The binder covers one face of a β-sheet on UPF0235 protein DRG82_04145, a bacterial protein, together with the loops beside it. The middle of this patch is isoleucine, leucine and serine; its edges carry lysine, arginine and a few acidic residues. Nobody has made or tested any of the binders described here: the structures and the effects on binding are all computed.

Target sequence: MDKEDEKNSIISVKVVPRSSRNQIVADDSEGVWRLKVTSPPVEGKANKAVRQYLAKCLGIAKGRVEIISGEKAKLKSVRIEGLEQKTVKRLLAEHMVKNPEVRSQNPE

Starting binder sequence: MSEEEEEEEYELEDFREMLKDLLNYLKKYEDDPEAVEFRKEIMKEAKNVKSLADLVILVERVKKMIERVKERREKQ

In silico complex, binder last:
Amino acid sequence: MDKEDEKNSIISVKVVPRSSRNQIVADDSEGVWRLKVTSPPVEGKANKAVRQYLAKCLGIAKGRVEIISGEKAKLKSVRIEGLEQKTVKRLLAEHMVKNPEVRSQNPE
Amino acid sequence: MSEEEEEEEYELEDFREMLKDLLNYLKKYEDDPEAVEFRKEIMKEAKNVKSLADLVILVERVKKMIERVKERREKQ
Repeated sequence: MDKEDEKNSIISVKVVPRSSRNQIVADDSEGVWRLKVTSPPVEGKANKAVRQYLAKCLGIAKGRVEIISGEKAKLKSVRIEGLEQKTVKRLLAEHMVKNPEVRSQNPE
Repeated sequence: MSEEEEEEEYELEDFREMLKDLLNYLKKYEDDPEAVEFRKEIMKEAKNVKSLADLVILVERVKKMIERVKERREKQ
């Protein structure tokens, strides 16, 4: 049984800048979330976009999202205050289902 | 030598960089003896890690230590 309000978590995200829209996609291989953001790859702007979008996906204040590593790298570690990793994973997966990946491929 | 082996090497470099960054973040807590000893242990262990799976495990261990140290400080 989770005590969501007692624990914090740190997740890994791989950031893809210059995307057509903000979108979160799970990466199955190492538990790394792929995060597409519209911002250019300027380190301050991409980091702001990551914090803002994750806060929106998780339904929490932006101040509860902190980038703790990878400020200049595509692979970043992000600390989430007040939500343990299990809860963060669940919320991101739910958001991903409700906002499916924009189809860049034609199934036809 | 396949495309899959090249992808693993690329991700390995990403995780090595992440591990270095996380250890630097943990270095901010030099007044926490557990964090200091842990960082020394992980740095030693990291020298010999060659697989992505082992790197991911080290990264997760460092993340847990960071959270443990931060929780200790917030409690007091």

The binder is a 76-residue helical minibinder, and it meets the target through helix 1 and helix 3. In the starting model, helix 1 lays Phe15, Met18, Leu22 and Tyr25 along the target's Leu75, Lys76, Ile68 and Ser69, while Asp14 pairs with the target's Lys74 and Asp21 hydrogen-bonds to the backbone of its Gly70. On helix 3, Lys63 and Ile66 cover the target's Ile10, and Glu67 and Glu74 form salt bridges with its Arg79. The binder's Lys70 also lies against Arg79, positive beside positive.

## Trial 1: E11D/E17A/L22F/E74D

Three of these changes are on helix 1 and one, E74D, is on helix 3. In the starting design, Glu11 sits near the target's Asp27 and Glu30, an unfavorable match of charges. Glu17 has no steady contact, Leu22 packs on the target's Ile68 and Ser69, and Glu74 pairs with its Arg79.

Relative to the starting design, E11D/E17A/L22F/E74D is predicted to make the interaction with the target much weaker. The model finds no trustworthy placement for the variant, so its new contacts cannot be read. The bulkier phenylalanine may not fit where Leu22 sat, but the four changes are not separated. The starting design stays the working design.

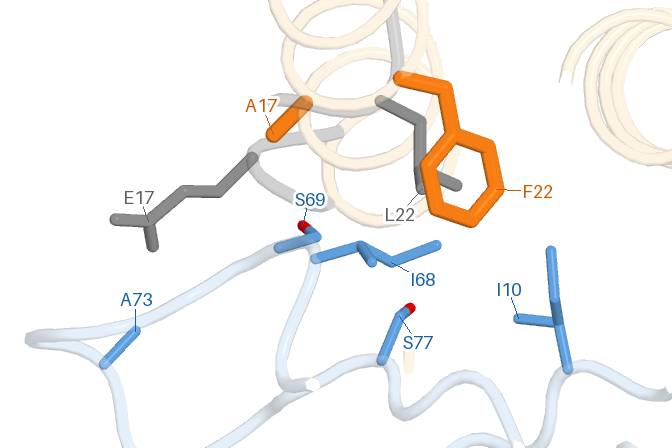
Close-up of L22F and E17A near the target's Ile10, Ile68, Ser69, Ala73 and Ser77, with the old side chains in gray, the new ones in orange and the target's residues in blue. Here and below, any dashes link polar atoms that lie close in one sampled model; the text follows the consensus of the predictions, so the two can differ.

## Trial 2: K70D

This single change on helix 3 replaces the lysine that lies against the target's Arg79 with an aspartate, reversing the charge.

The K70D mutation is predicted to boost affinity for the target. Asp70 now forms a salt bridge with the target's Arg79 and a hydrogen bond with its Asn8. The likely reason is simple: a repulsion becomes an attraction. The whole pose also shifts, so that Tyr10 reaches the target's Val32 and Leu22 reaches its Ser77, while Asp14 and Phe15 each give up a contact. K70D is carried into the working design.

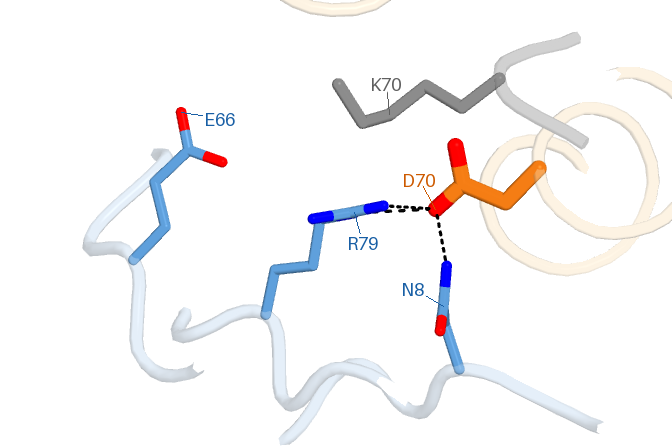
Close-up of K70D beside the target's Asn8, Glu66 and Arg79.

## Trial 3: F15N/M18S/D70S

Phe15 and Met18, on helix 1, both pack on the target's Leu75; Met18 also covers Lys76, and its backbone hydrogen-bonds to Ser69. Asp70, on helix 3, holds the target's Asn8 and Arg79. All three become small or medium-sized uncharged polar residues.

With F15N/M18S/D70S, the binder is expected to hold the target less firmly. Asn15, Ser18 and Ser70 make only glancing contact, and the pairing with Arg79 is gone. Tyr10 also loses the target's Lys14 and Asp28, though Asp14 regains Leu75. Lost greasy cover and lost charge could each contribute, and the trial cannot weigh them. The working design is unchanged.

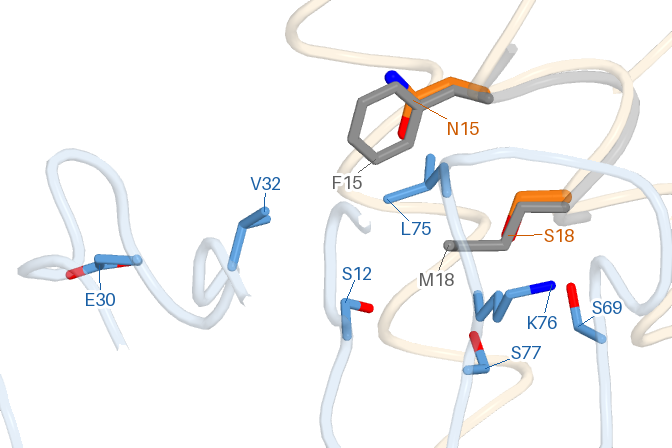
Close-up of F15N and M18S near the target's Ser12, Glu30, Val32, Ser69, Leu75, Lys76 and Ser77.

## Trial 4: I66E

Ile66, on helix 3, packs on the target's Ile10, one greasy side chain against another. Here it alone is changed, to a charged glutamate.

Carrying I66E, the binder forms a predicted interaction with the target that is much weaker than that of the working design. Glu66 still lies against Ile10, so the contact survives but its character does not: a negative charge is probably poorly served beside an isoleucine. Elsewhere, Tyr10 loses the target's Asp28 and Asp70 no longer packs on its Asn8. Ile66 stays in the working design.

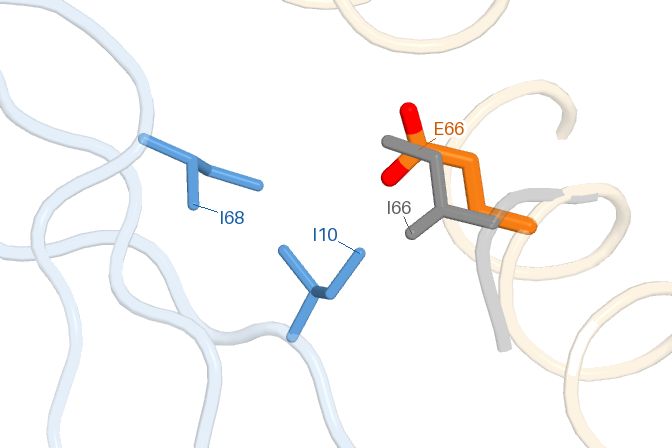
Close-up of I66E against the target's Ile10 and Ile68.

## Trial 5: Y10R/M18W/D21M/E71D

The first three changes are on helix 1. Tyr10 packs on the target's Lys14, Asp28 and Val32 and hydrogen-bonds to Asp28; Met18 covers Leu75 and Lys76; Asp21 packs on Ser69 and hydrogen-bonds to the backbone of Gly70. On helix 3, Glu71 only grazes the target's Lys7.

In silico, Y10R/M18W/D21M/E71D should lower affinity for the target by a wide margin. No dependable pose emerges, so the fate of each contact is unknown. One plausible factor is that methionine cannot replace the hydrogen bond made by Asp21's side chain, but three other changes came with it. None of the four is kept.

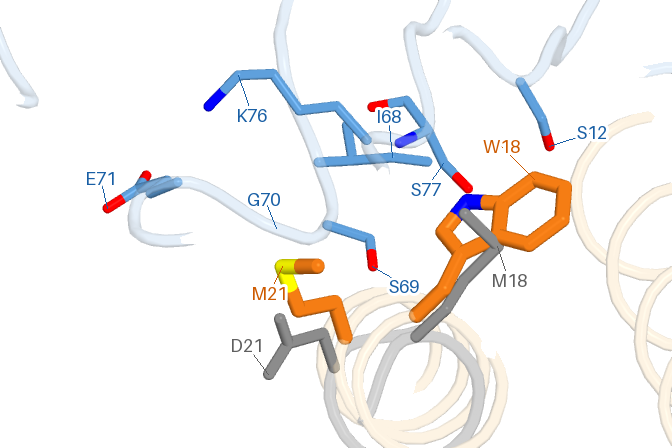
Close-up of M18W and D21M, laid onto the earlier design's pose, near the target's Ser12, Ile68, Ser69, Gly70, Glu71, Lys76 and Ser77.

## Trial 6: D21Y/L22F/K75E

Asp21 and Leu22 are neighbors on helix 1. Asp21 holds the target's Ser69 and the backbone of Gly70, and Leu22 packs on Ile68, Ser69 and Ser77. Lys75, near the end of helix 3, has no steady contact.

Relative to the working design, D21Y/L22F/K75E is predicted to make the interaction with the target much weaker. Again the variant cannot be placed with confidence. Two larger aromatic side chains side by side may crowd this surface, though the trial does not show which change matters. The working design stands.

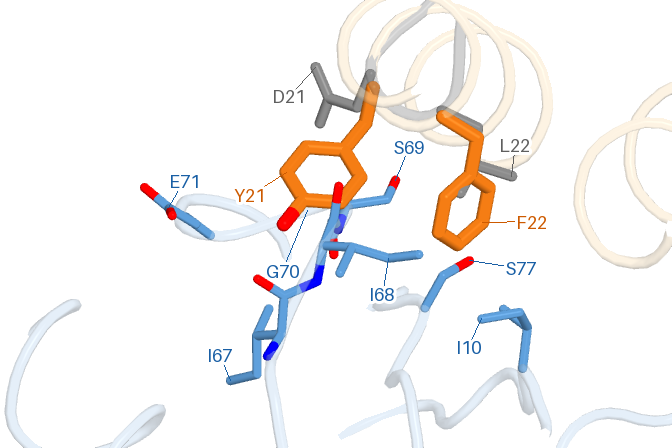
Close-up of D21Y and L22F, laid onto the earlier design's pose, near the target's Ile10, Ile67, Ile68, Ser69, Gly70, Glu71 and Ser77.

## Trial 7: F15Y/V56K/K63H/E67L

Phe15, on helix 1, packs on the target's Leu75. The other three are on helix 3: Val56 brushes Glu30, Lys63 packs on Ile10 and hydrogen-bonds to Ser12, and Glu67 packs on Asn8, Ser9 and Ile10 while hydrogen-bonding to Gln85 and the backbone of Ile10.

The F15Y/V56K/K63H/E67L mutation is predicted to boost affinity for the target. Tyr15 keeps Leu75, His63 keeps Ile10 and now hydrogen-bonds to Ser77, and Leu67 packs on the same three residues without Glu67's hydrogen bonds. Tyr10 loses Lys14 and Asp28. Leucine may simply suit Ile10 better than a charged residue does, but the gain belongs to the set. All four changes join the working design.

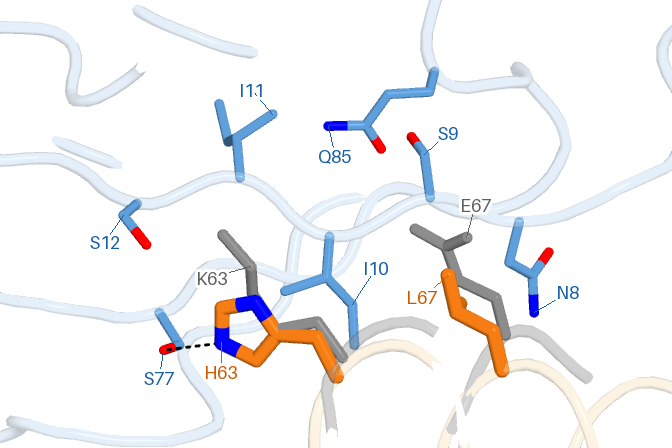
Close-up of K63H and E67L near the target's Asn8, Ser9, Ile10, Ile11, Ser12, Ser77 and Gln85.

## Trial 8: D31E/M65Q/V69G/E74A

Asp31, in a loop, and Met65 and Val69, on helix 3, have no steady contact with the target. Glu74, farther along helix 3, hydrogen-bonds to the target's Asn8 but sits close to its Glu81, negative near negative.

With D31E/M65Q/V69G/E74A, the binder is predicted to hold the target more firmly. None of the four new residues touches the target steadily. Relief of the repulsion at Glu81 could outweigh the lost hydrogen bond, but the contacts cannot show what the other three changes do. All four are carried forward.

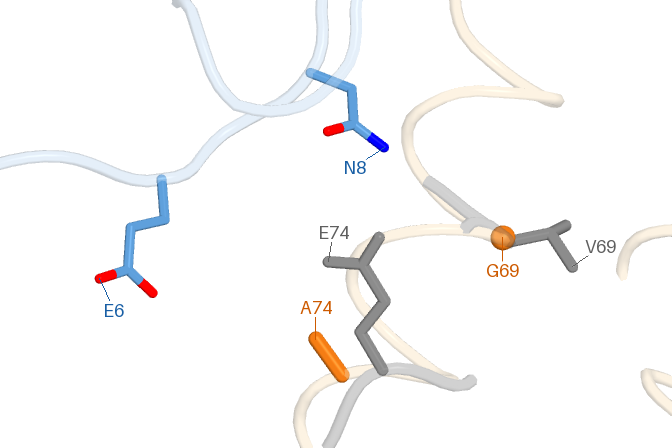
Close-up of V69G and E74A near the target's Glu6 and Asn8.

## Trial 9: Y25H/L67V/D70E/E71Q

Tyr25, on helix 1, packs on the target's Glu66 and Ile68 and hydrogen-bonds to Glu66. On helix 3, Leu67 packs on Asn8, Ser9 and Ile10, Asp70 holds Asn8 and Arg79, and Glu71 grazes Lys7.

Carrying Y25H/L67V/D70E/E71Q, the binder forms an interaction with the target that is predicted to be weaker than that of the working design. His25 keeps Ile68 but loses Glu66, the clearest loss in the set and a possible reason. Val67 and Glu70 keep their predecessors' partners, and Gln71 only skims the target's Asp5, Glu6 and Lys7. The working design does not change.

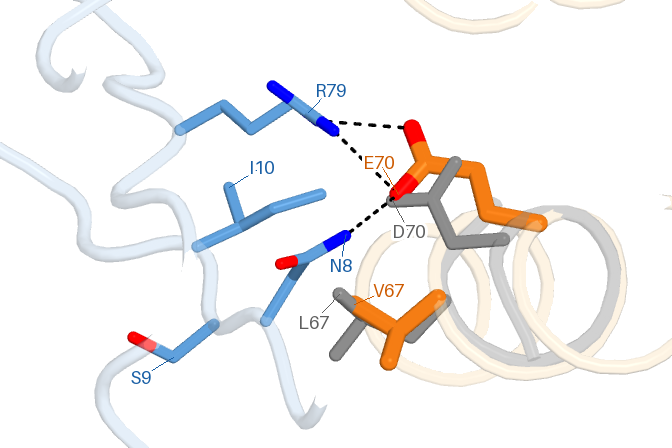
Close-up of L67V and D70E near the target's Asn8, Ser9, Ile10 and Arg79.

## Trial 10: A53S/Q65M/D70E/A74E

All four positions are on helix 3. Only Asp70 touches the target steadily, through Asn8 and Arg79; Ala53, Gln65 and Ala74 do not.

In silico, A53S/Q65M/D70E/A74E should lower affinity for the target. This happens despite new contacts: Ser53 hydrogen-bonds to the target's Glu30, Glu70 keeps both of Asp70's partners, and Glu11 pairs with Lys14. Against that, Tyr25 loses Glu66, and Glu74 barely reaches Asn8. The contacts do not settle the cause. The working design is kept as it was.

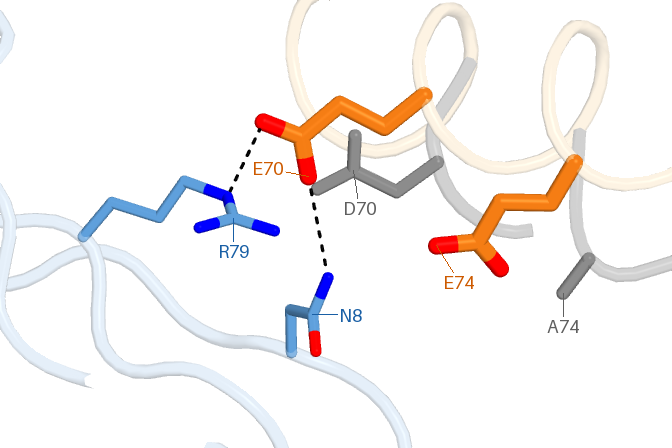
Close-up of D70E and A74E beside the target's Asn8 and Arg79.

## Trial 11: E6F/H63R/L67E/D70K

Glu6, on helix 1, has no steady contact. On helix 3, His63 packs on the target's Ile10 and Ser77 and hydrogen-bonds to Ser77, Leu67 covers Asn8, Ser9 and Ile10, and Asp70 pairs with Arg79.

Relative to the working design, E6F/H63R/L67E/D70K is predicted to make the interaction with the target much weaker. Phe6 gains Arg34, Arg63 hydrogen-bonds to Ser12, and Glu67 hydrogen-bonds to Gln85 and the backbone of Ile10. Lys70, however, again faces Arg79 with a like charge, a likely contributor among four changes. None is adopted.

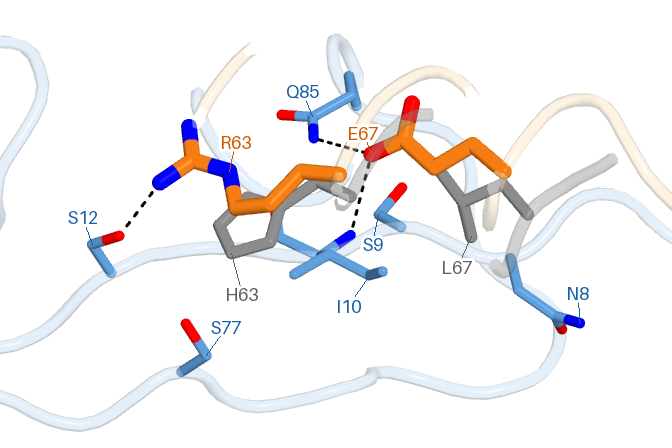
Close-up of H63R and L67E near the target's Asn8, Ser9, Ile10, Ser12, Ser77 and Gln85.

## Trial 12: D14P/Y29E/L67I/E71R

Asp14, within helix 1, packs on the target's Leu75. Tyr29, in the loop after it, grazes Arg79. On helix 3, Leu67 packs on Asn8, Ser9 and Ile10, and Glu71 grazes Lys7.

The D14P/Y29E/L67I/E71R mutation is predicted to compromise affinity for the target. Pro14 and Ile67 keep the old contacts, Glu29 makes none, and Arg71 brushes the target's Glu4 and Glu6. Tyr25 loses Glu66. Proline is generally a poor fit inside a helix, which may be part of the cause. The working design stays put.

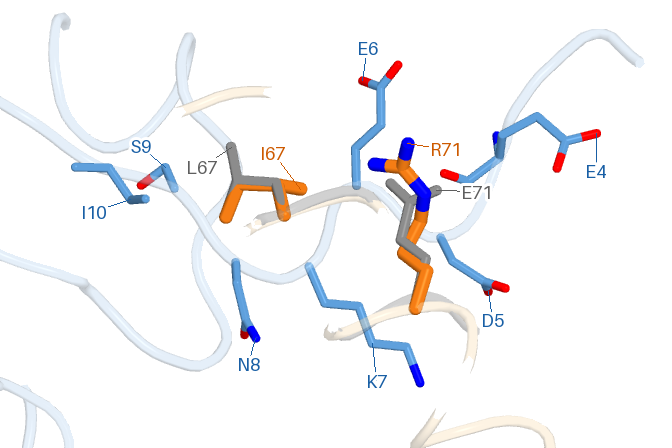
Close-up of L67I and E71R near the target's Glu4, Asp5, Glu6, Lys7, Asn8, Ser9 and Ile10.

## Trial 13: D70E

Asp70, on helix 3, hydrogen-bonds to the target's Asn8 and forms a salt bridge with its Arg79. This change keeps the charge, lengthens the side chain and is made alone.

With D70E, the binder is predicted to hold the target less firmly. Glu70 keeps both partners and even packs on Arg79, so its own contacts do not explain the result. Tyr25, over on helix 1, loses Glu66; the longer side chain may disturb the fit between the two surfaces. Asp70 remains.

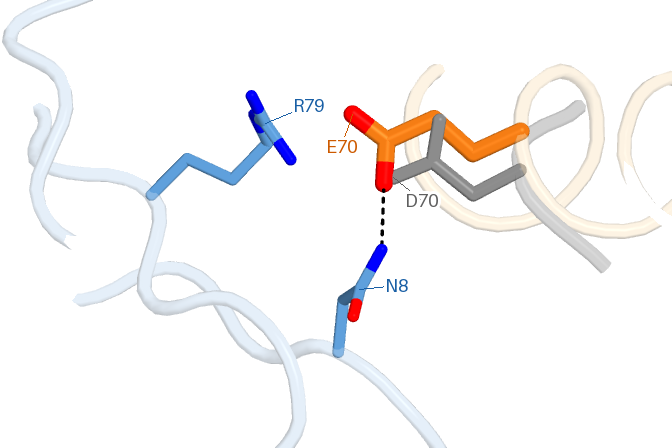
Close-up of D70E beside the target's Asn8 and Arg79.

## Trial 14: V49A

Val49 is in a loop, away from the target, with no steady contact. The change trims it to alanine.

Carrying V49A, the binder forms an interaction with the target that is predicted to match that of the working design closely. Ala49 touches nothing on the target either, which fits the lack of effect. The working design keeps Val49.

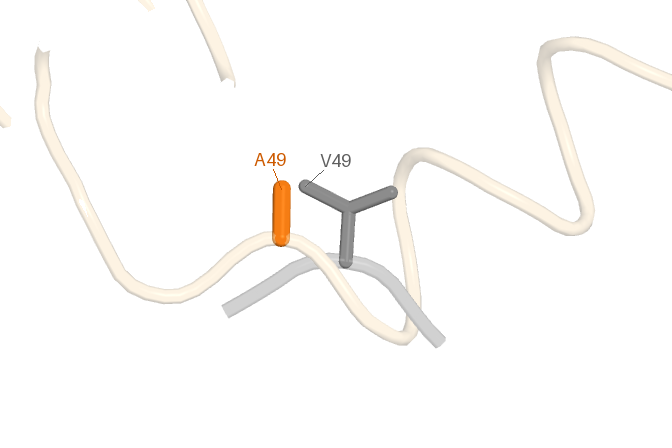
Close-up of V49A, with no target residue close enough to be drawn.

## Trial 15: L22V/Y25P/Y29L/L67F

Leu22 and Tyr25, on helix 1, cover the target's Ile68, with Leu22 also on Ser69 and Tyr25 on Glu66. Tyr29, in the loop, grazes Arg79, and Leu67, on helix 3, packs on Asn8, Ser9 and Ile10.

In silico, L22V/Y25P/Y29L/L67F should lower affinity for the target severely. The predicted pose is too uncertain to read contacts from. Proline at position 25 removes the tyrosine and tends to disrupt a helix, a reasonable suspect, though not an isolated one. All four changes are dropped.

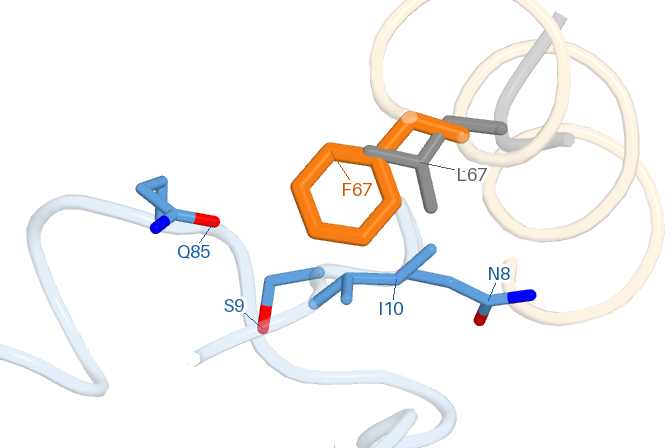
Close-up of L67F, laid onto the earlier design's pose, near the target's Asn8, Ser9, Ile10 and Gln85.

## Trial 16: Y15F/L22A/Y25L/Y29E

On helix 1, Tyr15 packs on the target's Leu75, Leu22 on Ile68 and Ser69, and Tyr25 on Ile68 and Glu66, with a hydrogen bond to Glu66. Tyr29, in the loop, grazes Arg79.

Relative to the working design, Y15F/L22A/Y25L/Y29E is predicted to make the interaction with the target much weaker. Phe15 adds Val32 and Glu29 gains a salt bridge with Arg79, but Ala22 touches nothing and Leu25 keeps only Ile68. Met18's backbone hydrogen bond to Ser69 also disappears. Lost cover from the shortened side chain at position 22 is a likely part of the result. The working design holds.

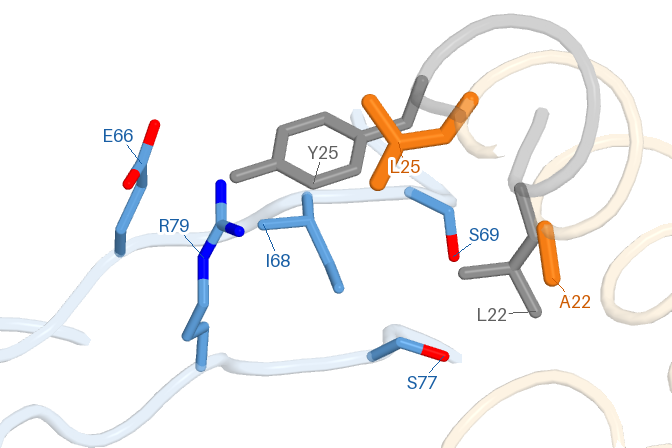
Close-up of L22A and Y25L near the target's Glu66, Ile68, Ser69, Ser77 and Arg79.

## Trial 17: E3P/D14E/I42L

Glu3, near the start of helix 1, and Ile42, on helix 2, have no steady contact with the target. Asp14, on helix 1, packs on its Leu75.

The E3P/D14E/I42L mutation is predicted to boost affinity for the target. Glu14 gives up Leu75 and forms a salt bridge with the target's Lys14, while Pro3 and Leu42 still touch nothing. The new pairing of opposite charges is the visible candidate, but the other two changes may also contribute. All three enter the working design.

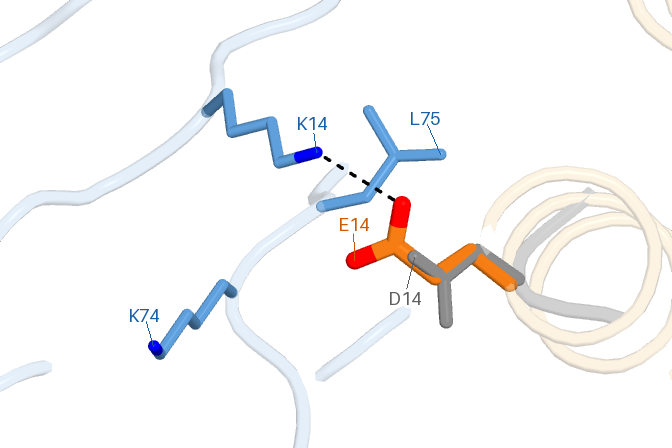
Close-up of D14E near the target's Lys14, Lys74 and Leu75.

## The best design and what this target wants

The design from trial 17 is the best overall, and it is predicted to bind far more strongly than the starting one.

Best binder sequence: MSPEEEEEEYELEEYREMLKDLLNYLKKYEEDPEAVEFRKELMKEAKNVKSLADLKILVERVHKQILRGDERRAKQ

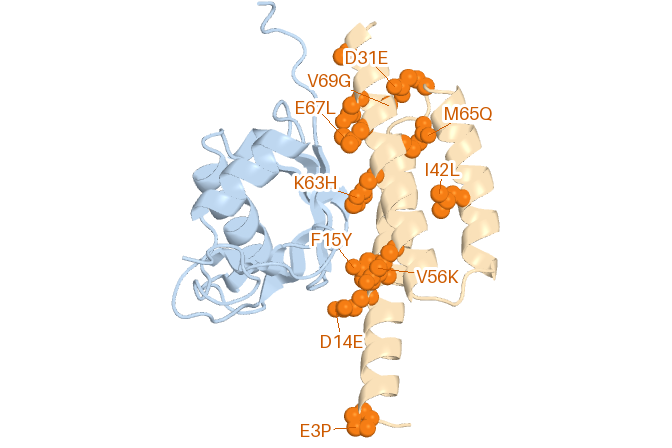
The whole complex, with the target in pale blue, the binder in pale orange and the side chains that differ from the starting design as orange spheres.

The predictions favor a binder that covers the sheet with greasy side chains and places negative charge at its basic edges. The clearest evidence is at position 70 on helix 3, facing the target's Asn8 and Arg79. Aspartate beats lysine there when changed alone, and it also beats glutamate, so length seems to matter as well as charge. Position 66, against the target's Ile10, should stay greasy: glutamate alone is predicted to be very costly.

Other lessons come from combined changes and are less certain. Leucine at 67 belongs to a favorable set, and no set that replaces it does better. Leucine at 22, over the target's Ile68 and Ser69, appears in every favored design; sets with phenylalanine, valine or alanine there all fare much worse. Tyrosine at 25 reaches both Ile68 and Glu66, and sets that replace it also lose ground. Methionine at 18 and aspartate at 21 look worth keeping for the same reason. An aromatic residue at 15 suits the target's Leu75, with tyrosine in the best design, and histidine at 63 can serve both Ile10 and Ser77. Glutamate at 14 can pair with the target's Lys14.

What the predictions advise against is positive charge facing Arg79, a charged side chain against Ile10, and, more tentatively, proline within the part of helix 1 that meets the target or extra bulk at positions 21 and 22. A new contact is not enough by itself, since several weaker variants gained one while losing cover elsewhere.